Biochemist: Which surface of the target, a plant hydroxymethylbilane synthase, does this nanobody cover?

Structural biologist: Several strands, a neighboring helix and adjoining loops. All structures and outcomes here are computed, not measured.

Biochemist: The target sequence is: MNYGKLPSFINHEETRLAIACERAFLEKLNGSCRTPIAGYACKDKDGNCMFKGLVASPDGTRVLETSRKGSYDFEDMVSMGRDAGEKLLSRAGPGFFDS

The starting nanobody is: QVQLVESGGGVVQAGGSLRLSCAASGSSFIIRVDAWYRQAPGNVRRLVAAIEVIDGYTNYEDSVRGRFTISRDNAENTVSLQMNSLKPEDTAIYYCNVLFYDLESGKLGFSWGQGTQVTVSS

Predicted structure:
């Protein structure tokens, strides 16, 4: 799949929205647990937001991940990040974040 | 895939300092989070410190907060752990770890280095 690759092109609003989505995800999972959490939001070829999220257990042996797709606008992307974070937190259950 | 090479481990007296480095190499990936884990003899591996690549947000285990500093050189894809005021309890194998987006598969990945020994003697 060949998407537009303009490496010198900077879209400040597109980047701000991606970061907002990723932060919404991180904030839902950022609690008393100290573990790596990553989200990645980007625009696909149709102009939609693609989001991938991942959280690892504190010992790094277990990984949970999820994905979302939706509109590339602030409200949908923040909601998308939050929803993804809530989903992973729910799947994690009581023992996932214990060392 | 991502290949990680740690360096900077060794033997040091209590109260001393060490700086660990981890260089990431490979193609078609974007690092999202760098982390250091450690595993003491007879114990499980656990997170020591992590840094988010985009905004530099850091997270530390309580026992190292104020003594260890994680930092990243984005141009060189290198993460470092500055370890000050070392204690015998810090003795462990330290592992570099990355969370990355694999551009070829379109998935997030989770990769480990081989580990570097840190020994703190009294």
């Amino acid at each position: 799949m060949n998407y537009g690759k303009l490496p010198s092109f900077i879209n400040h609003e597109e980047t701000r929205l991606a970061i907002a989505c990723e932060r919404a995800f991180l904030e839902k999972l950022n609690g008393s647990c100290r573990t790596p959490i990553a989200g990645y939001a980007c625009k696909d070829k149709d102009g939609n937001c693609m989001f991938k999220g991942l959280v690892a257990s504190p010992d790094g042996t277990r990984v949970l991940e999820t994905s979302r797709k939706g509109s590339y606008d602030f409200e949908d992307m923040v909601s998308m990040g939050r929803d993804a974070g809530e989903k992973l937190l729910s799947r994690a259950g009581p023992g996932f974040f214990d060392s | 895939q991502v290949q990680l090479v740690e360096s900077g481990g060794g033997v040091v007296q209590a109260g001393g300092s060490l700086r660990l480095s981890c260089a990431a190499s490979g193609s078609s990936f974007i690092i999202r989070v760098d982390a250091w884990y450690r595993q003491a003899p007879g114990n499980v591996r656990r997170l020591v410190a992590a840094i988010e690549v985009i905004d530099g947000y850091t997270n530390y285990e309580d026992s190292v907060r104020g003594r260890f500093t994680i930092s990243r050189d984005n141009a060189e894809n290198t993460v470092s752990l500055q370890m000050n005021s070392l204690k015998p309890e810090d003795t462990a194998i330290y592992y570099c770890n990355v969370l990355f987006y694999d551009l070829e598969s379109g998935k997030l990945g989770f990769s480990w280095g081989q580990g570097t020994q840190v020994t703190v003697s009294s």

Numbering runs sequentially along each chain, with no antibody scheme. What does the first round change?

Structural biologist: V33L+L108Y. The binder's V33, in CDR1, touches target A38, and L108, in CDR3, lies against target K52, G53 and L54. Predicted affinity decreases, and the binder cannot be placed reliably. Either larger side chain might crowd the strands.

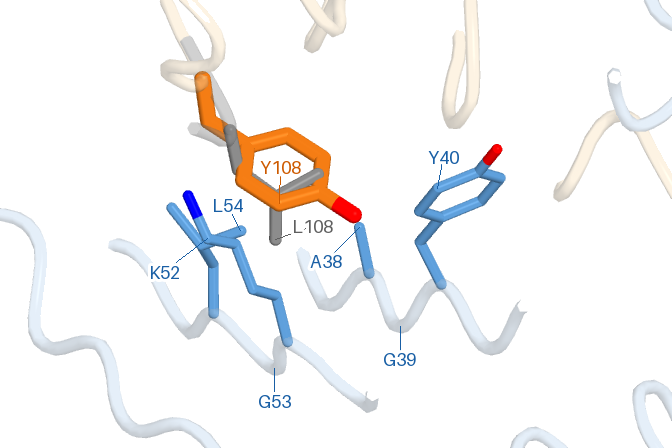
L108Y near target K52, G53 and L54, with the old side chain gray, the new one orange and target residues blue. The close-ups each come from a single predicted structure, whose polar contacts are dashed; the text follows the consensus of the predictions, so the two can differ.

Biochemist: What about E52D+Y101F?

Structural biologist: E52, in CDR2, grazes target L26, while Y101, in CDR3, rests on target Y40. Predicted affinity decreases, with no trustworthy binding geometry. The pairing hides whether the shorter acid or the missing hydroxyl matters.

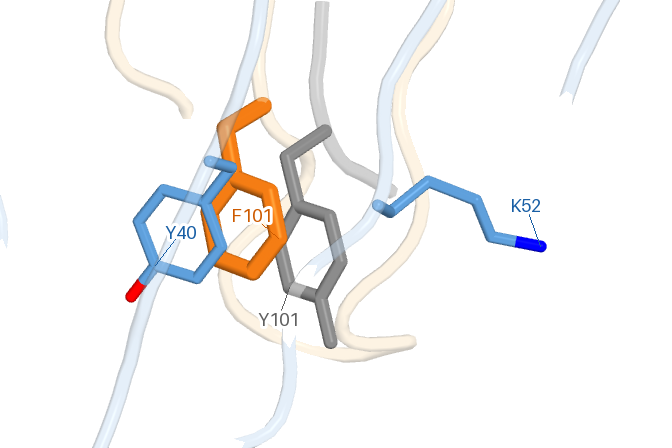
Y101F beside target Y40 and K52.

Biochemist: And I30L+Y101P?

Structural biologist: I30, in CDR1, shares target Y40 with Y101. The pair decreases predicted affinity and leaves the complex uncertain. Proline removes an aromatic ring and constrains the backbone, though leucine could also contribute.

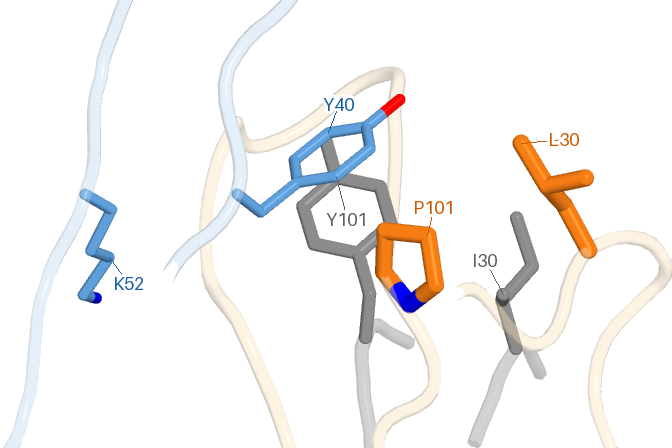
I30L+Y101P near target Y40 and K52.

Biochemist: How does N59E fare?

Structural biologist: This CDR2 asparagine hydrogen-bonds to target R34. Predicted affinity decreases, without a dependable structure. An acid beside an arginine looks attractive, so the contacts don't explain this.

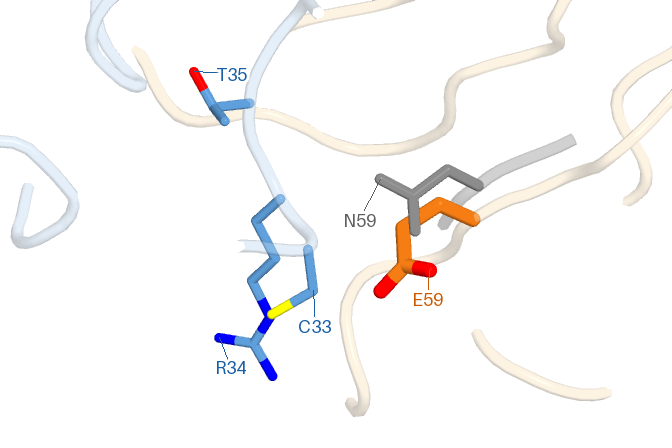
N59E beside target C33, R34 and T35.

Biochemist: What happens with L108A?

Structural biologist: It trims the leucine covering target K52, G53 and L54. Predicted affinity decreases, and the placement is doubtful. Alanine probably covers too little of that strand.

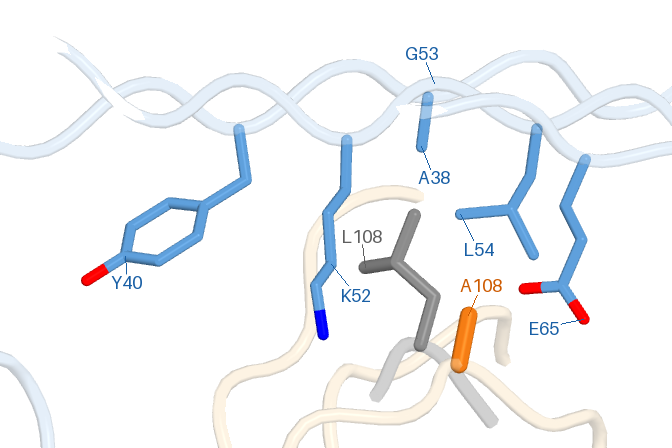
L108A over target K52, G53 and L54.

Biochemist: And R32I+F110I?

Structural biologist: R32, in CDR1, forms a salt bridge with target E22, hydrogen-bonds to the G39 backbone and touches A38 and Y40. F110, in CDR3, contacts target P36, A56, G60 and V63. Predicted affinity decreases, and no convincing complex emerges. Losing the charge is a plausible cause, but the ring goes too.

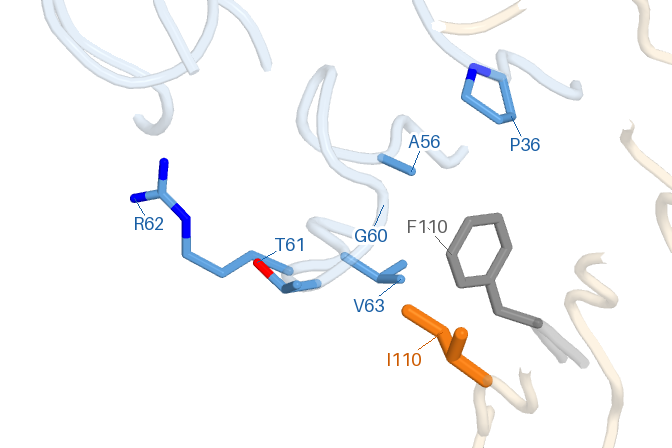
F110I near target P36, A56, G60 and V63.

Biochemist: What does R32Y do alone?

Structural biologist: It replaces the arginine paired with target E22. There is a decrease in predicted affinity, again with an unreliable geometry. Tyrosine cannot form a salt bridge, which suggests the charge matters.

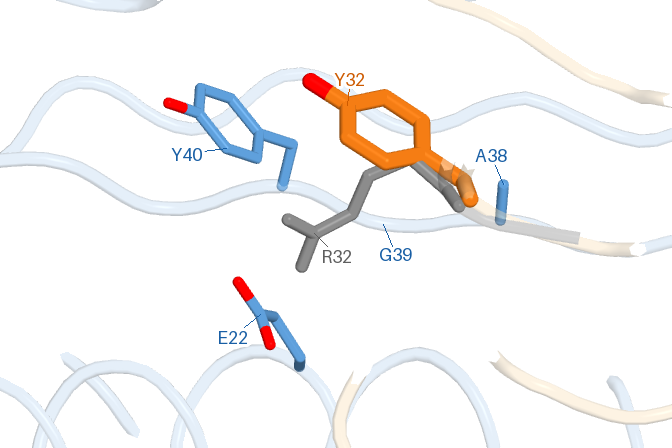
R32Y near target E22, A38, G39 and Y40.

Biochemist: How about R32M+K107L?

Structural biologist: That replaces the same arginine, plus a CDR3 lysine with no persistent target contact. Predicted affinity decreases, and the binder's position is unresolved. Methionine is long and flexible but neutral, consistent with a need for charge, though K107L isn't excluded.

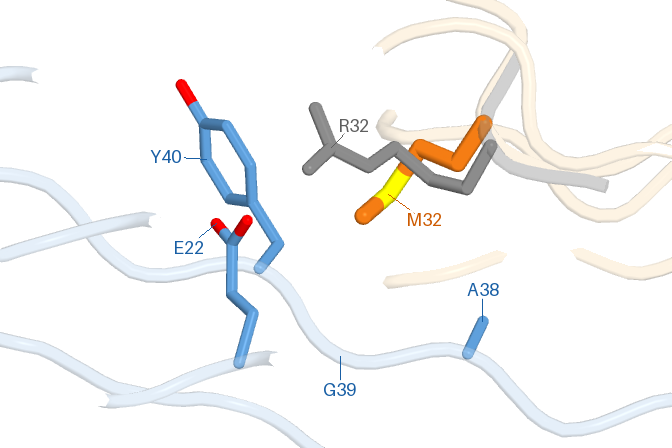
R32M near target E22, A38, G39 and Y40.

Biochemist: What comes of L99I?

Structural biologist: L99, in CDR3, sits against target P36, I37, A38 and L54. Predicted affinity increases greatly, making this the best design so far. Isoleucine touches the same residues, while framework L47 loses contact with target R34. Branching nearer the backbone may suit this hydrophobic patch, but the contacts alone don't explain the gain.

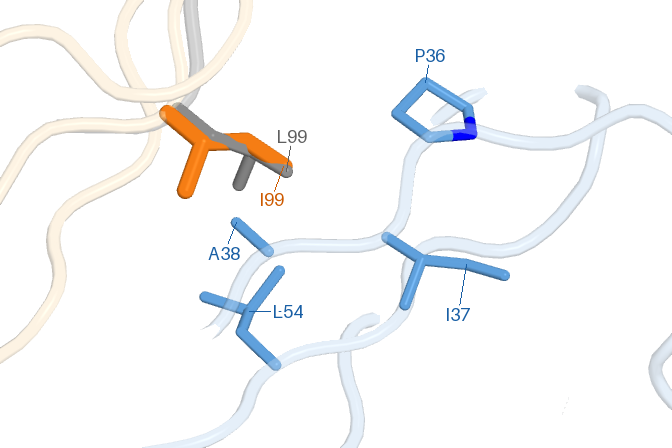
L99I against target P36, I37, A38 and L54.

Biochemist: With that carried forward, what about V33A+I54V?

Structural biologist: V33 touches target A38, and I54, in CDR2, only brushes target I19. Predicted affinity increases, so both changes stay. A33 lightly touches target I37 and A38, and V54 meets target L26. The binder's A50 also gains contact with target P36, and its E52 with L26. Smaller side chains may let the binder settle closer, though neither change can be credited alone.

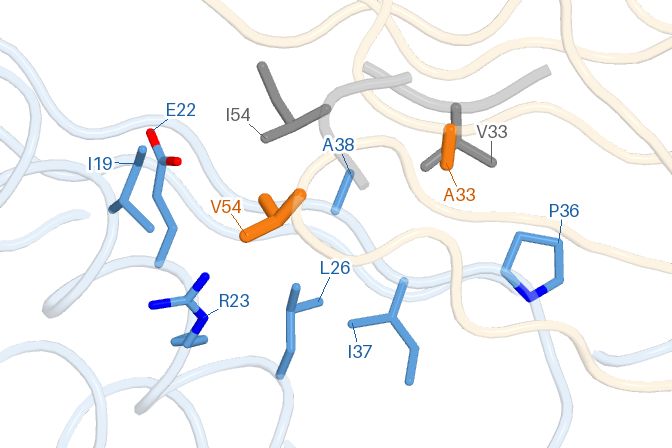
V33A+I54V near target I19, L26, I37 and A38.

Biochemist: And D55K+N59Q?

Structural biologist: D55, in CDR2, forms a salt bridge with target R23, and N59 now leans on target R34. Predicted affinity decreases sharply. K55 pairs with target E27 but sits beside the positive R23. Q59 hydrogen-bonds to target N30, and binder Y57 gains contact with target L26. Charge repulsion or the lost R34 contact may outweigh these additions.

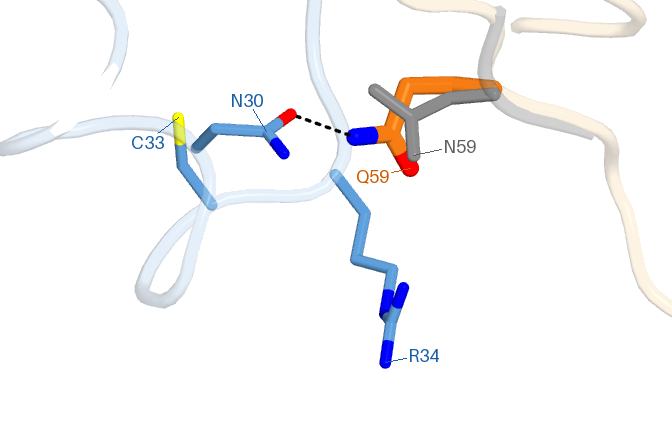
N59Q near target N30, C33 and R34.

Biochemist: What does Y101F do by itself?

Structural biologist: It removes the hydroxyl from the ring touching target Y40. Predicted affinity is essentially unchanged, so the tyrosine stays. Phenylalanine contacts target Y40 and M50, suggesting the hydroxyl is dispensable. That casts suspicion on E52D earlier, although the surrounding design differed.

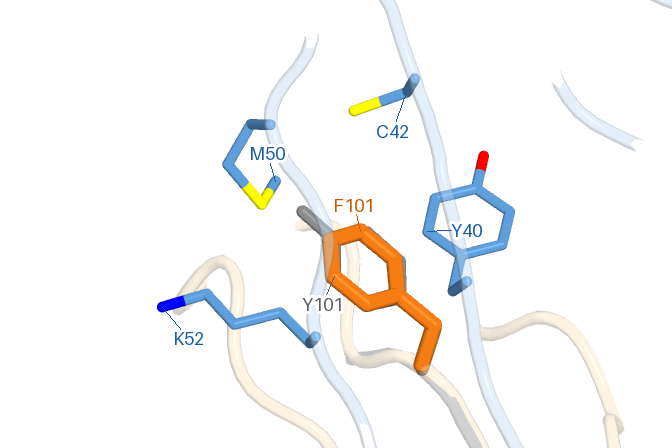
Y101F near target Y40, M50 and K52.

Biochemist: How does R32K+F110Q turn out?

Structural biologist: R32 engages target E22, Y40 and the G39 backbone, while F110 covers target A56, G60 and V63. Predicted affinity increases, and this becomes the best design so far. K32 keeps the E22 salt bridge and touches A38 and Y40, without the G39 bond. Q110 trades the ring's contacts for a hydrogen bond to the target's G60 backbone, and binder I99 loses target I37. The retained charge and new bond may both help, but their shares are unknown.

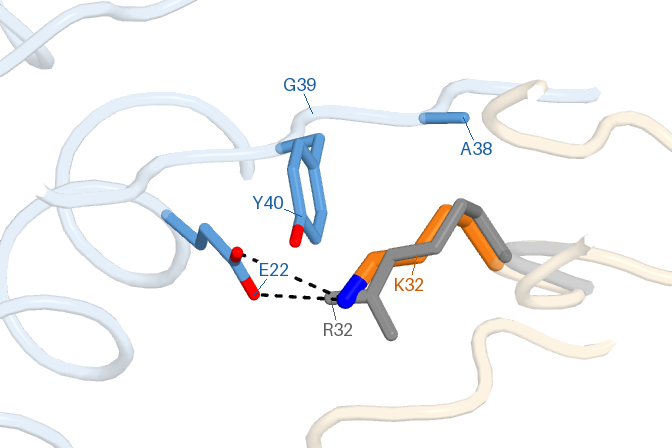
R32K near target E22, A38, G39 and Y40.

Biochemist: From there, what about Y57R+Y101Q?

Structural biologist: Y57, in CDR2, rests on target N30 and hydrogen-bonds to its backbone. Y101 touches target Y40 and M50. The decrease in predicted affinity is large. R57 hardly reaches N30, and Q101 keeps only Y40. Binder D55 gains packing against target R23, but I30 loses target Y40 and Q110 loses its G60 bond. Removing both rings seems to loosen the interface more widely.

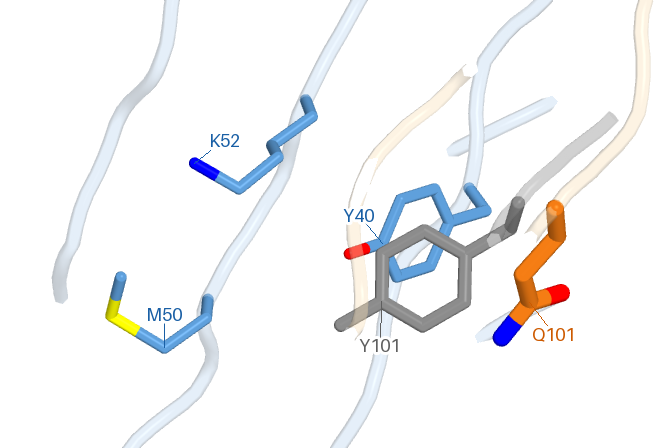
Y101Q near target Y40, M50 and K52.

Biochemist: And I99T+Y101R?

Structural biologist: I99 contacts target P36, A38 and L54, beside Y101 on target Y40 and M50. Predicted affinity decreases steeply, and no credible arrangement remains. Both changes put polar groups on largely hydrophobic surface, which probably costs packing.

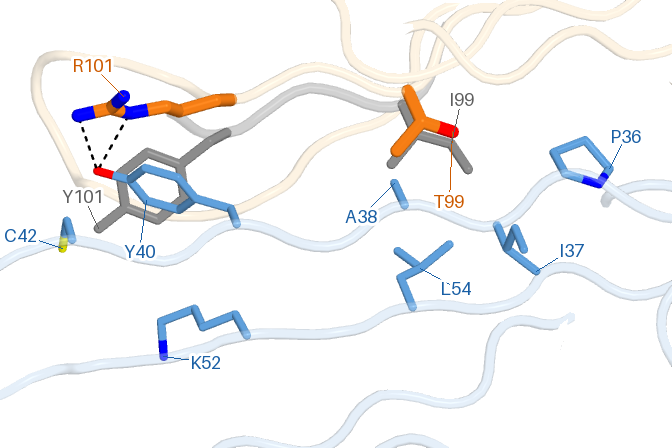
I99T+Y101R near target P36, A38, Y40 and L54.

Biochemist: What about E52N+Y57K?

Structural biologist: E52 touches target L26 and hydrogen-bonds to N30, whose backbone bonds with Y57. Predicted affinity holds about level, and neither change is kept. N52 retains L26 and bonds to the target's I37 backbone, while K57 still touches N30. Binder D55 loses its R23 salt bridge but meets target L26, V54's backbone bonds to R23, and L47 reaches target T35. Gains and losses apparently balance. Since position 57 tolerates lysine here, Y101Q looks the likelier cause of the loss with Y57R+Y101Q.

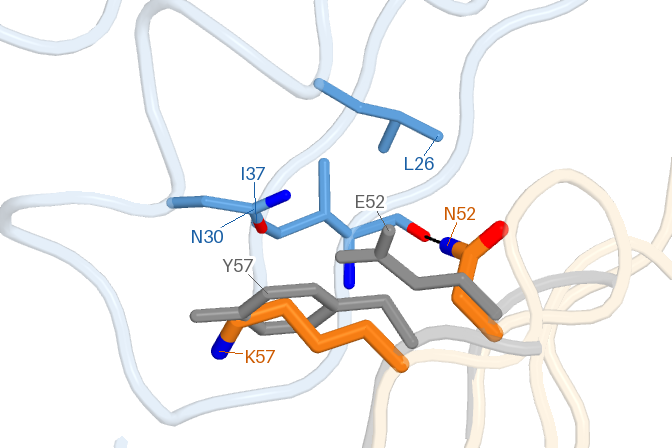
E52N+Y57K near target L26, N30 and I37.

Biochemist: Which design is best overall?

Structural biologist: The one carrying R32K+V33A+I54V+L99I+F110Q. Its predicted affinity is far above the start's, and its interface is modelled with confidence.

Its sequence is: QVQLVESGGGVVQAGGSLRLSCAASGSSFIIKADAWYRQAPGNVRRLVAAIEVVDGYTNYEDSVRGRFTISRDNAENTVSLQMNSLKPEDTAIYYCNVIFYDLESGKLGQSWGQGTQVTVSS

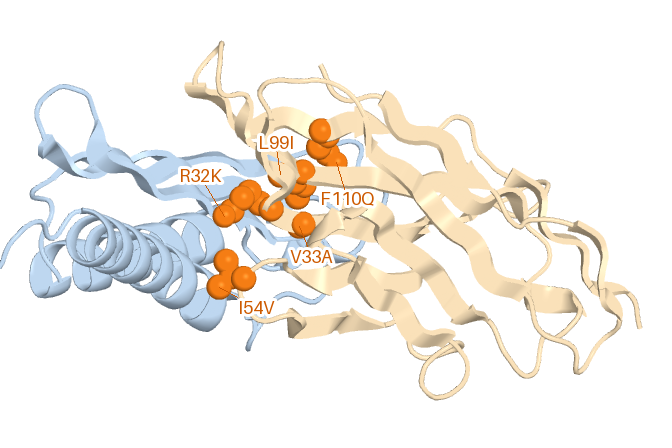
The final complex, with the target pale blue, the binder pale orange and side chains that differ from the start as orange spheres.

Biochemist: So what does this target want from a binder?

Structural biologist: The predictions favor a hydrophobic center on the strands: isoleucine at binder position 99 against target P36, A38 and L54, leucine at 108 across K52 to L54, and an aromatic ring at 101 on Y40 and M50. They favor a positive charge at 32 facing target E22. Small side chains at 33 and 54 do well together, as does glutamine at 110, bonded to target G60, alongside lysine at 32.

At the rim, the best design keeps acids at 55 and 62 facing target R23 and R34, although the R23 bridge can be traded for other contacts. Positions 52 and 57 allow some polar alternatives.

The predictions argue against neutral residues at 32, alanine at 108 and glutamate at 59. From paired changes only, they also discourage polar replacements at 99 and 101, extra bulk at 33 and 108, and lysine at 55 beside target R23.